Tuning a nanobody against a DUF7716 protein

The target is a DUF7716 domain-containing protein from the bacterial family Burkholderiaceae, and the sequence used here may be just one domain of it. The binder is a nanobody of 118 residues.

Target sequence: MPTIPATTASLKHILEHPGDFHGWLCLPQTPWTLDTEAAFIEDAANTEAATPPTTAPHPDWRVTLNSATIEDIVINAHDQVDEPTATQLFDAFVFYIDNQDFILL

Starting nanobody: EVQLVESGGGLVQPGRSLTLSCAASGFISSDDMMGWYRQAPGKQRELVAAITEDEISYADSVKGRFTISRDNAKNSIYLQMNSLRPEDTALYYCAAFVDLELRNILYWGQGTQVTVSS

This is the structural model for those sequences.
């Protein structure tokens, strides 16, 4: 896995604490797991825009979703299931990436 | 807030050398990534070299020719560019990814032009 030089957190931690993060989630190339290290990037010139940053901090990484969307995914999972598991949150995240829609849990 | 100012670009002949400098105003930790990116006309901006306290990385196209270094006392990074080729012609940007409590703030400089031409 390429090492991102910025501060990272596991995808599991991000999905379990979605309100703690701001900006755009960057991830290495697939496949992903709950242990995948990820980072949020904010462009200083454009902190309020819906426009994603033009680059990730490493060439092998991609910009994915903004933090608000990730929070919506987690909220949606909690609306469907009391105490979703980390695996269910992960499945919801991957489903949204692939389908641009919320998973049915 | 961090501001990045690049300098050292210019017009040089193939095979010659240049040193780029980037001075940061504001606090940047030695753990924060800084790096050089470049953008040639009609191309996407690409990573050239990155430096953290623990690691240095280079794009394959510049390995063995370019050297990134950091002087934390001057809050600056440098890019020594040797054996320059016409394909190194680009606008070179300094970037910093500054960590503020799991918020990685990306700062860019305005860029310095490097032109390699006979």
């Amino acid at each position: 896995m390429p090492t991102i030089p910025a501060t990272t957190a596991s995808l599991k931690h991000i999905l379990e604490h979605p309100g703690d993060f701001h900006g755009w989630l960057c991830l290495p190339q697939t496949p992903w797991t709950l242990d995948t290290e990820a980072a949020f990037i904010e462009d200083a010139a454009n902190t309020e825009a819906a426009t994603p940053p033009t680059t990730a901090p490493h060439p092998d990484w991609r910009v994915t979703l903004n933090s608000a969307t990730i929070e919506d995914i987690v909220i949606n999972a909690h609306d469907q299931v009391d105490e979703p598991t980390a695996t269910q949150l992960f499945d919801a995240f991957v489903f949204y990436i692939d389908n641009q829609d919320f998973i049915l849990l | 807030e961090v501001q990045l100012v690049e300098s050292g670009g210019g017009l040089v002949q193939p095979g010659r050398s240049l040193t780029l400098s980037c001075a940061a105003s504001g606090f940047i930790s030695s753990d924060d990534m800084m790096g050089w990116y470049r953008q040639a006309p009609g191309k996407q901006r690409e990573l050239v070299a990155a430096i953290t306290e623990d690691e240095i990385s280079y794009a394959d196209s510049v390995k063995g020719r370019f050297t990134i270094s950091r002087d934390n006392a001057k809050n600056s990074i440098y890019l020594q560019m040797n054996s320059l080729r016409p394909e190194d012609t680009a606008l070179y940007y300094c970037a910093a990814f500054v960590d503020l409590e799991l918020r990685n703030i990306l700062y860019w400089g305005q860029g310095t032009q490097v032109t390699v031409s006979s």

The site on the target takes in a strand from Ala39 to Asp43 and the loop residue Ala44 just beyond it. It also includes a loop from Ile4 to Thr8, a short stretch from Asp20 to His22, and another loop from Thr55 to Asp60. Residues are numbered sequentially along each chain, with no antibody numbering scheme.

Every structure and binding outcome here is a computed prediction, and none comes from an assay. Each round makes one or more swaps in the parent sequence, meaning the best design so far, and is judged against it.

Round 1. Swapping Asn104 to Tyr, in the binder's CDR3 loop, probably leaves it binding the target more tightly. The asparagine rests against target Ala6 and Ile41 and hydrogen bonds to the backbone of Thr7 and Phe40. The tyrosine lies against target Thr7, Ala39 and Ile41, while its backbone pairs with Phe40 and keeps the existing pairing with Glu42. Next door, binder Arg103 gains contact with target Phe40. A ring likely covers this largely nonpolar patch better than a small amide does. Tyr104 joins the parent sequence.

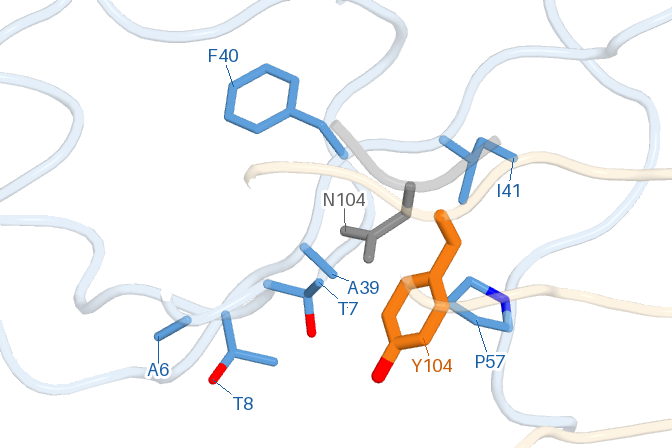
Asn104 to Tyr, with the old side chain in gray, the new one in orange, and target residues including Thr7, Ala39, Phe40 and Ile41 in blue. Only one of the repeated predictions is pictured each time, with dashes for its possible hydrogen bonds; some don't hold up in repeat predictions, and the text doesn't count them.

Round 2. With Glu55 to Lys in CDR2, the binder appears, by prediction, to hold the target about as tightly as before. The glutamate has no lasting contact with the target, whereas the lysine forms a salt bridge with target Asp60. Charge pairs on a protein surface often gain little over contact with water, which may be the case here. The parent sequence keeps Glu55.

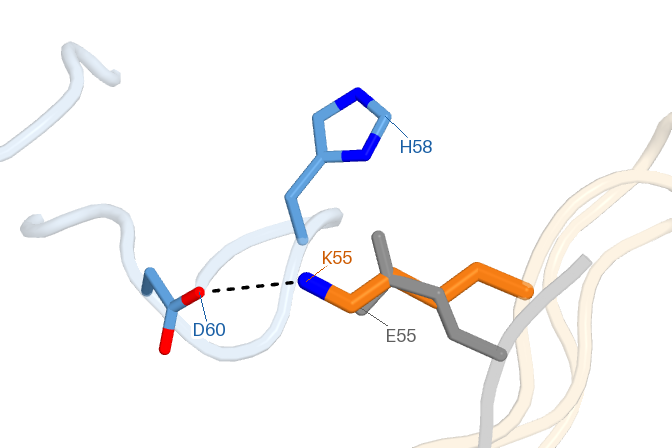
Glu55 to Lys, beside target His58 and Asp60.

Round 3. With Ala50 to Ile in CDR2 and both Glu101 to Gln and Leu106 to His in CDR3, the target is predicted to be engaged far worse than by the parent sequence. Before the swaps, Ala50 makes no steady contact and Glu101 only grazes target Thr7. Leu106, however, pairs its backbone with target Glu42 and Ala44 and leans on Asp43. The variant cannot be placed reliably on the target, so there are no new contacts to read. Position 106 is the natural suspect, but this round cannot separate the swaps, and none is kept.

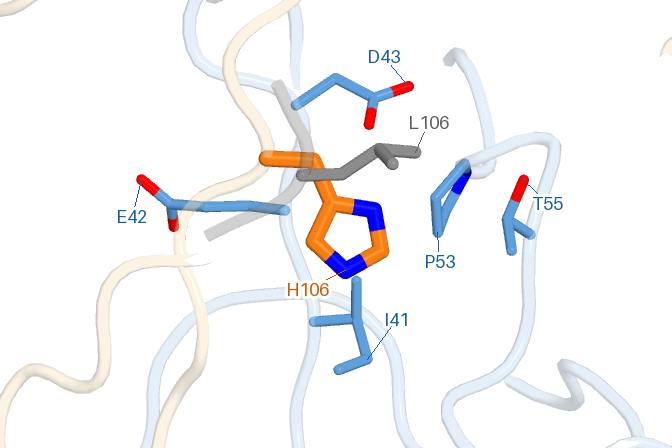
Leu106 to His, with target Ile41, Glu42, Asp43 and Thr55.

Round 4. For Asp99 to Glu in CDR3, the computed change in binding is essentially nil. The aspartate hydrogen bonds to target Thr7, and the longer glutamate rests against that same residue instead. The charge is unchanged, and one contact seems to be worth about as much as the other. Asp99 stays.

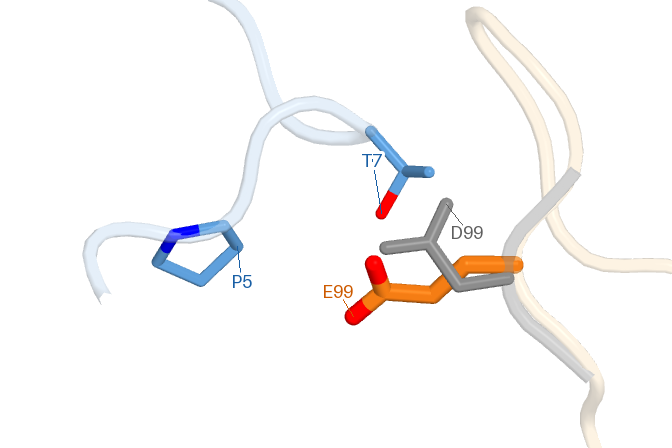
Asp99 to Glu, near target Pro5 and Thr7.

Round 5. Tyr104 to Ile probably leaves the binder holding the target about as tightly as the parent sequence does. The isoleucine keeps the backbone pairing with target Phe40 and Glu42 and still touches Ile41, but trades Thr7 and Ala39 for Pro5. Elsewhere, binder Asp99 gains a hydrogen bond to the backbone of target Thr7, and binder Phe97 loses touch with target Ile41. This suggests that position 104 needs hydrophobic bulk, which does not have to be aromatic. The parent sequence retains Tyr104.

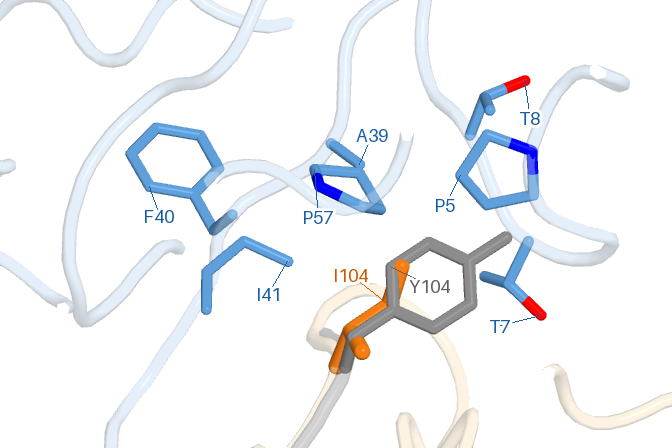
Tyr104 to Ile, among target Pro5, Thr7, Ala39, Phe40 and Ile41.

Round 6. With Tyr104 to Arg, the modelled binder appears to bind far less tightly. Where the tyrosine fits against target Thr7, Ala39 and Ile41, the arginine variant yields no trustworthy bound arrangement. The likely problem is a charge pushed into a patch that suits tyrosine and isoleucine and tolerates neutral asparagine. The swap is dropped.

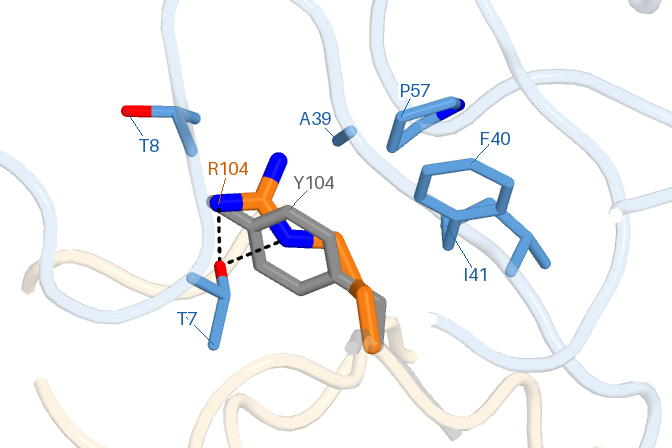
Tyr104 to Arg, with target Thr7, Ala39, Ile41 and Pro57.

Round 7. With Leu102 to Met in CDR3, the target is expected to be engaged about as well as by the parent sequence. The leucine brushes target Thr7, Asp20, Phe21 and Phe40, while the methionine settles more squarely on Phe21. Both are hydrophobic and similar in size, which may be why the closer contact makes no clear difference. Leu102 remains.

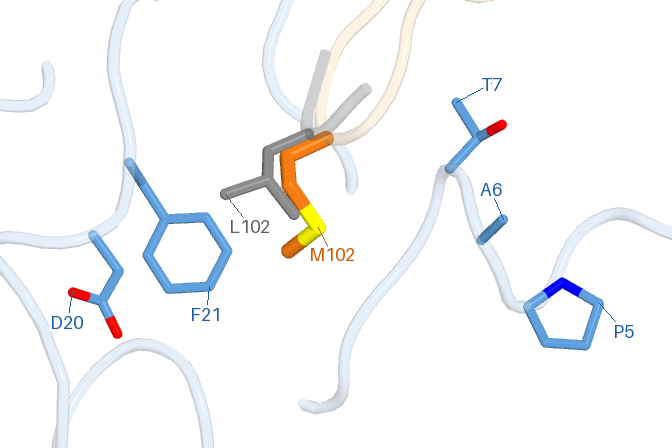
Leu102 to Met, near target Thr7, Asp20 and Phe21.

Round 8. For Asp99 to Ser, the predicted change in binding is an increase. The aspartate's hydrogen bond to target Thr7 gives way to simple contact, and the gains show up further along the loop. The backbone of binder Leu100 now bonds to target Thr7, binder Leu102 pairs its backbone with target Ala6, and binder Leu106 reaches target Thr55. A small, neutral side chain plausibly lets CDR3 sit closer than either aspartate or glutamate allows. Ser99 is carried forward.

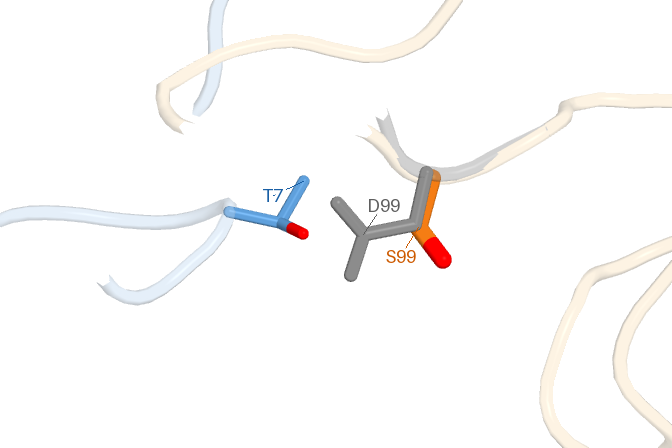
Asp99 to Ser, beside target Thr7.

Round 9. Tyr107 to Gly, in CDR3, probably leaves the binder gripping the target far less tightly. The tyrosine rests on target Ala44, and with glycine there the binder has no dependable position on the target. That modest contact hardly explains so large a loss. Glycine may also loosen the backbone right beside binder Leu106, which pairs with the target. The swap is discarded.

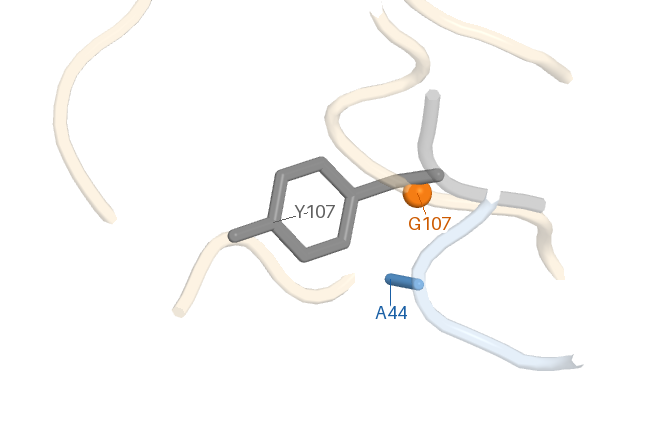
Tyr107 to Gly, overlaid on the parent sequence's pose, with target Ala44.

Round 10. With Glu101 to Tyr, Leu102 to Tyr and Arg103 to Asn, the binder appears in the prediction to bind far less tightly. In the parent sequence, Glu101 touches target Ile4 and Pro5, and Leu102 pairs its backbone with target Ala6 and touches Phe21. Arg103 pairs its backbone with target Thr7, lies against Phe40 and Glu42, and forms a salt bridge with Glu42. Afterwards, Tyr101 keeps only target Pro5, while Tyr102 contacts target Thr8, Ala9 and Phe21 and pairs with Phe40. Asn103 bonds to the backbone of target His22, and binder Leu100 loses its bond to target Thr7. The loop seems to have slipped out of register as well as losing the salt bridge, though no single swap can be blamed. None is kept.

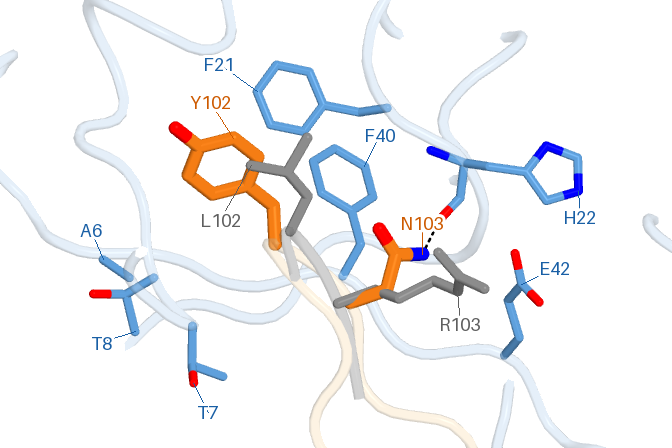
Leu102 to Tyr and Arg103 to Asn, with target Ala6, Thr7, Phe21, His22, Phe40 and Glu42.

Round 11. With Glu55 to Asp, Phe97 to Thr and Ser99 to Glu in place, the target is computed to be engaged far worse than by the parent sequence. Glu55 sits near the like charge of target Asp60, while Asp55 makes no steady contact. Phe97, in CDR3, spans target Ile41, Thr55, Ala56 and Pro57, but threonine reaches only Pro57. Glu99 adds a hydrogen bond to target Thr7, and binder Leu106 gains target Ile41. However, the backbone bonds that arrived with Ser99 disappear, as does the contact between binder Leu102 and target Phe21. Losing the ring and crowding the loop could both contribute. The parent sequence is unchanged.

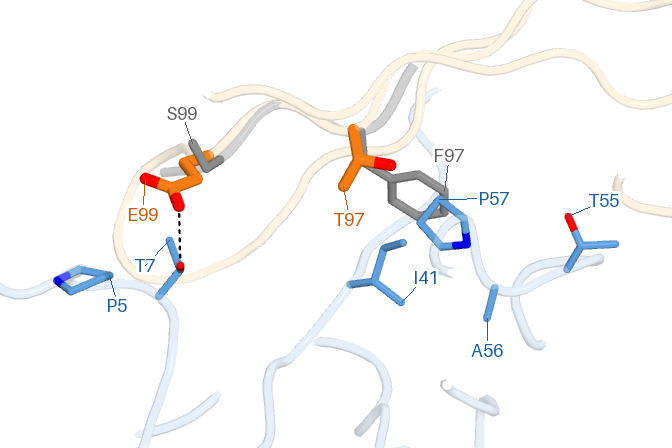
Phe97 to Thr and Ser99 to Glu, with target Thr7, Ile41, Thr55, Ala56 and Pro57.

Round 12. For Glu55 to Lys, now in a parent sequence carrying Ser99, the prediction is no real change in binding. The swap replaces a like charge near target Asp60 with a salt bridge to it. That looks attractive on paper, but as in round 2, surrounding water may blunt the benefit. The swap is not adopted in this round.

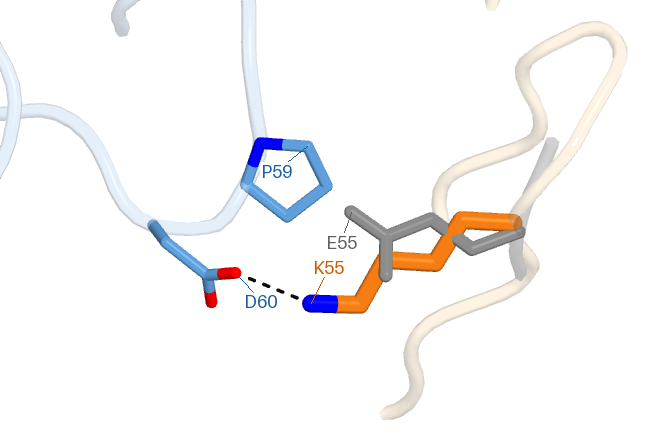
Glu55 to Lys, beside target Pro59 and Asp60.

Round 13. Together, Glu55 to Lys, Leu100 to Gly and Tyr107 to Ile probably leave the binder holding the target more tightly. Lys55 again bridges to target Asp60, and Gly100 keeps the leucine's backbone bond to target Thr7. Ile107 only skims target Ala44, where the tyrosine made fuller contact, and binder Ile105 loses contact with target Glu42. These contacts do not readily explain the gain. Lys55 alone makes no clear difference, so the benefit presumably involves the other swaps or the combination. All three enter the parent sequence.

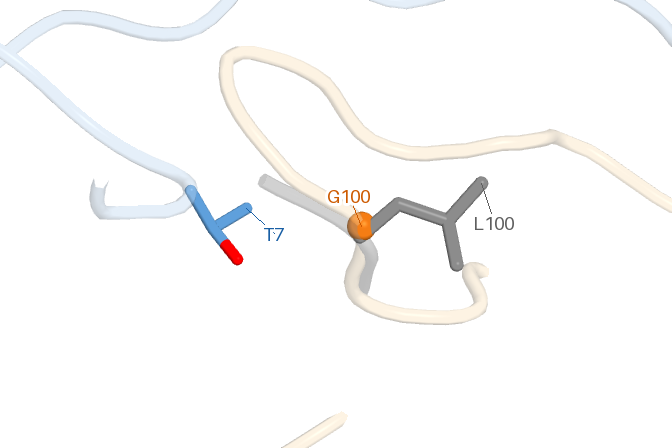
Leu100 to Gly, next to target Thr7.

Round 14. With Ser99 to Thr, the modelled binder appears to bind less tightly. Both side chains touch target Thr7, but with threonine, binder Arg103 loses its backbone pairing with that residue. Binder Ile105 regains contact with target Glu42, apparently without making up the loss. The extra methyl group may crowd the loop, which fits the idea that position 99 has little room. Ser99 stays.

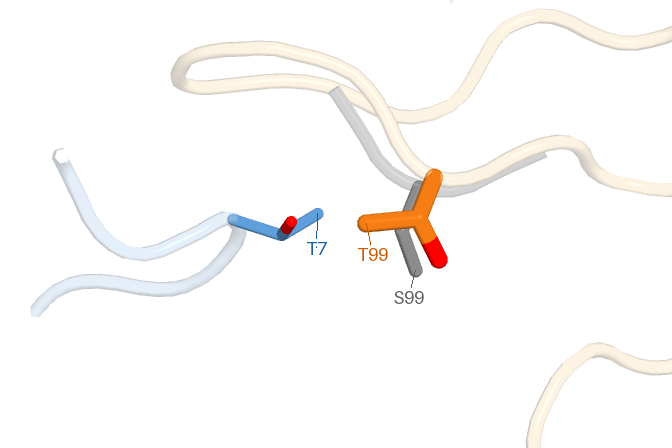
Ser99 to Thr, next to target Thr7.

Round 15. With Gly100 to Ala in place, the target is predicted to be engaged about as well as by the parent sequence. Alanine makes the same backbone hydrogen bond to target Thr7 as glycine and leucine do. The contact seems indifferent to the side chain, and glycine's special flexibility looks unnecessary. The parent sequence keeps Gly100.

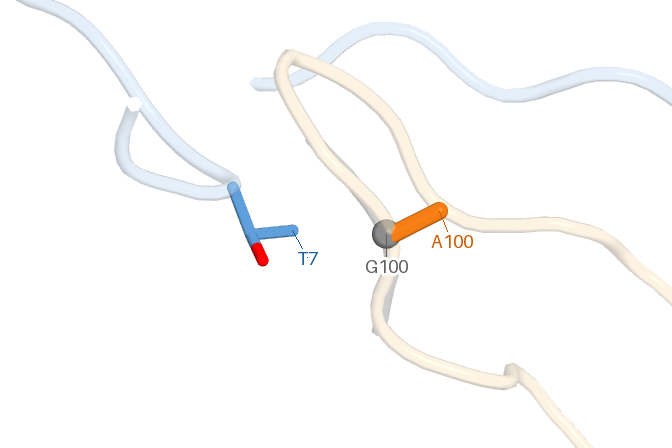
Gly100 to Ala, with target Thr7.

Round 16. For Leu106 to His on its own, the computed change in binding is a large decrease. The leucine pairs its backbone with target Glu42 and Ala44 and nestles against Asp43 and Thr55, while the histidine variant finds no convincing way to sit on the target. A rigid, polar ring probably fits this spot poorly and disturbs the pairing. This swap would be enough to account for round 3, although that does not clear the other swaps made there. Leu106 is retained.

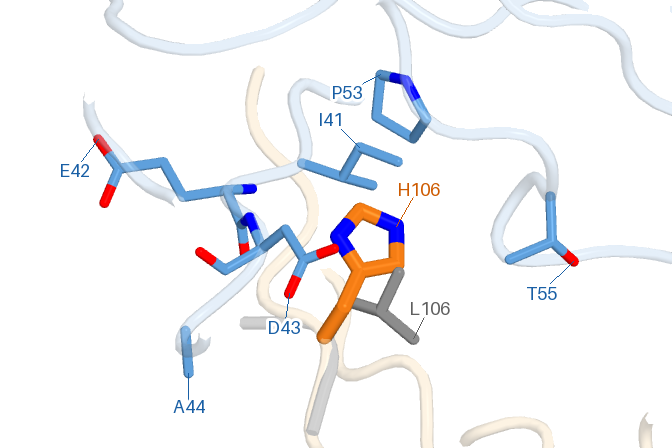
Leu106 to His, overlaid on the parent sequence's pose, with target Glu42, Asp43, Ala44 and Thr55.

The best design overall is the one from round 13. It carries Glu55 to Lys, Asp99 to Ser, Leu100 to Gly, Asn104 to Tyr and Tyr107 to Ile. It is predicted to bind far better than the starting nanobody, and its interface is modelled with confidence.

Final sequence: EVQLVESGGGLVQPGRSLTLSCAASGFISSDDMMGWYRQAPGKQRELVAAITEDKISYADSVKGRFTISRDNAKNSIYLQMNSLRPEDTALYYCAAFVSGELRYILIWGQGTQVTVSS

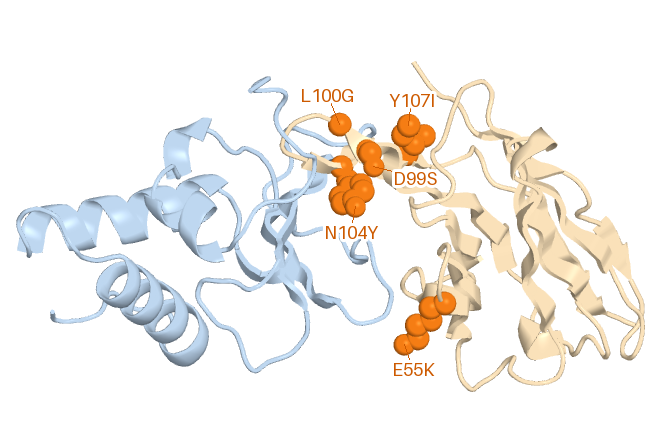
The whole final complex, with the target in pale blue, the binder in pale orange and the side chains that differ from the start as orange spheres.

So what does this target want? The predictions favor a CDR3 that bonds through its backbone, with binder positions 104 and 106 running along target Phe40 to Ala44, and positions 100, 102 and 103 meeting target Ala6 and Thr7. Among side chains, they favor hydrophobic bulk at 104, whether tyrosine or isoleucine, along with leucine at 106 and a small serine at 99. Glycine or alanine serves at 100, and leucine or methionine at 102.

Binder Phe97, lying across target Ile41 and Thr55 to Pro57, and binder Arg103, bridging to target Glu42, also look worth keeping, though each is changed only alongside other swaps. Binder Lys55 complements target Asp60 but adds little alone. Binder Met33, Tyr37, Ser57 and Trp108 contact the target's Thr55 to Pro59 stretch and are untested.

The predictions argue against arginine at 104, histidine at 106, threonine or an acidic residue at 99, and glycine at 107, where both tyrosine and isoleucine are accommodated. Above all, they favor side chains that let the CDR3 backbone stay in register with the target.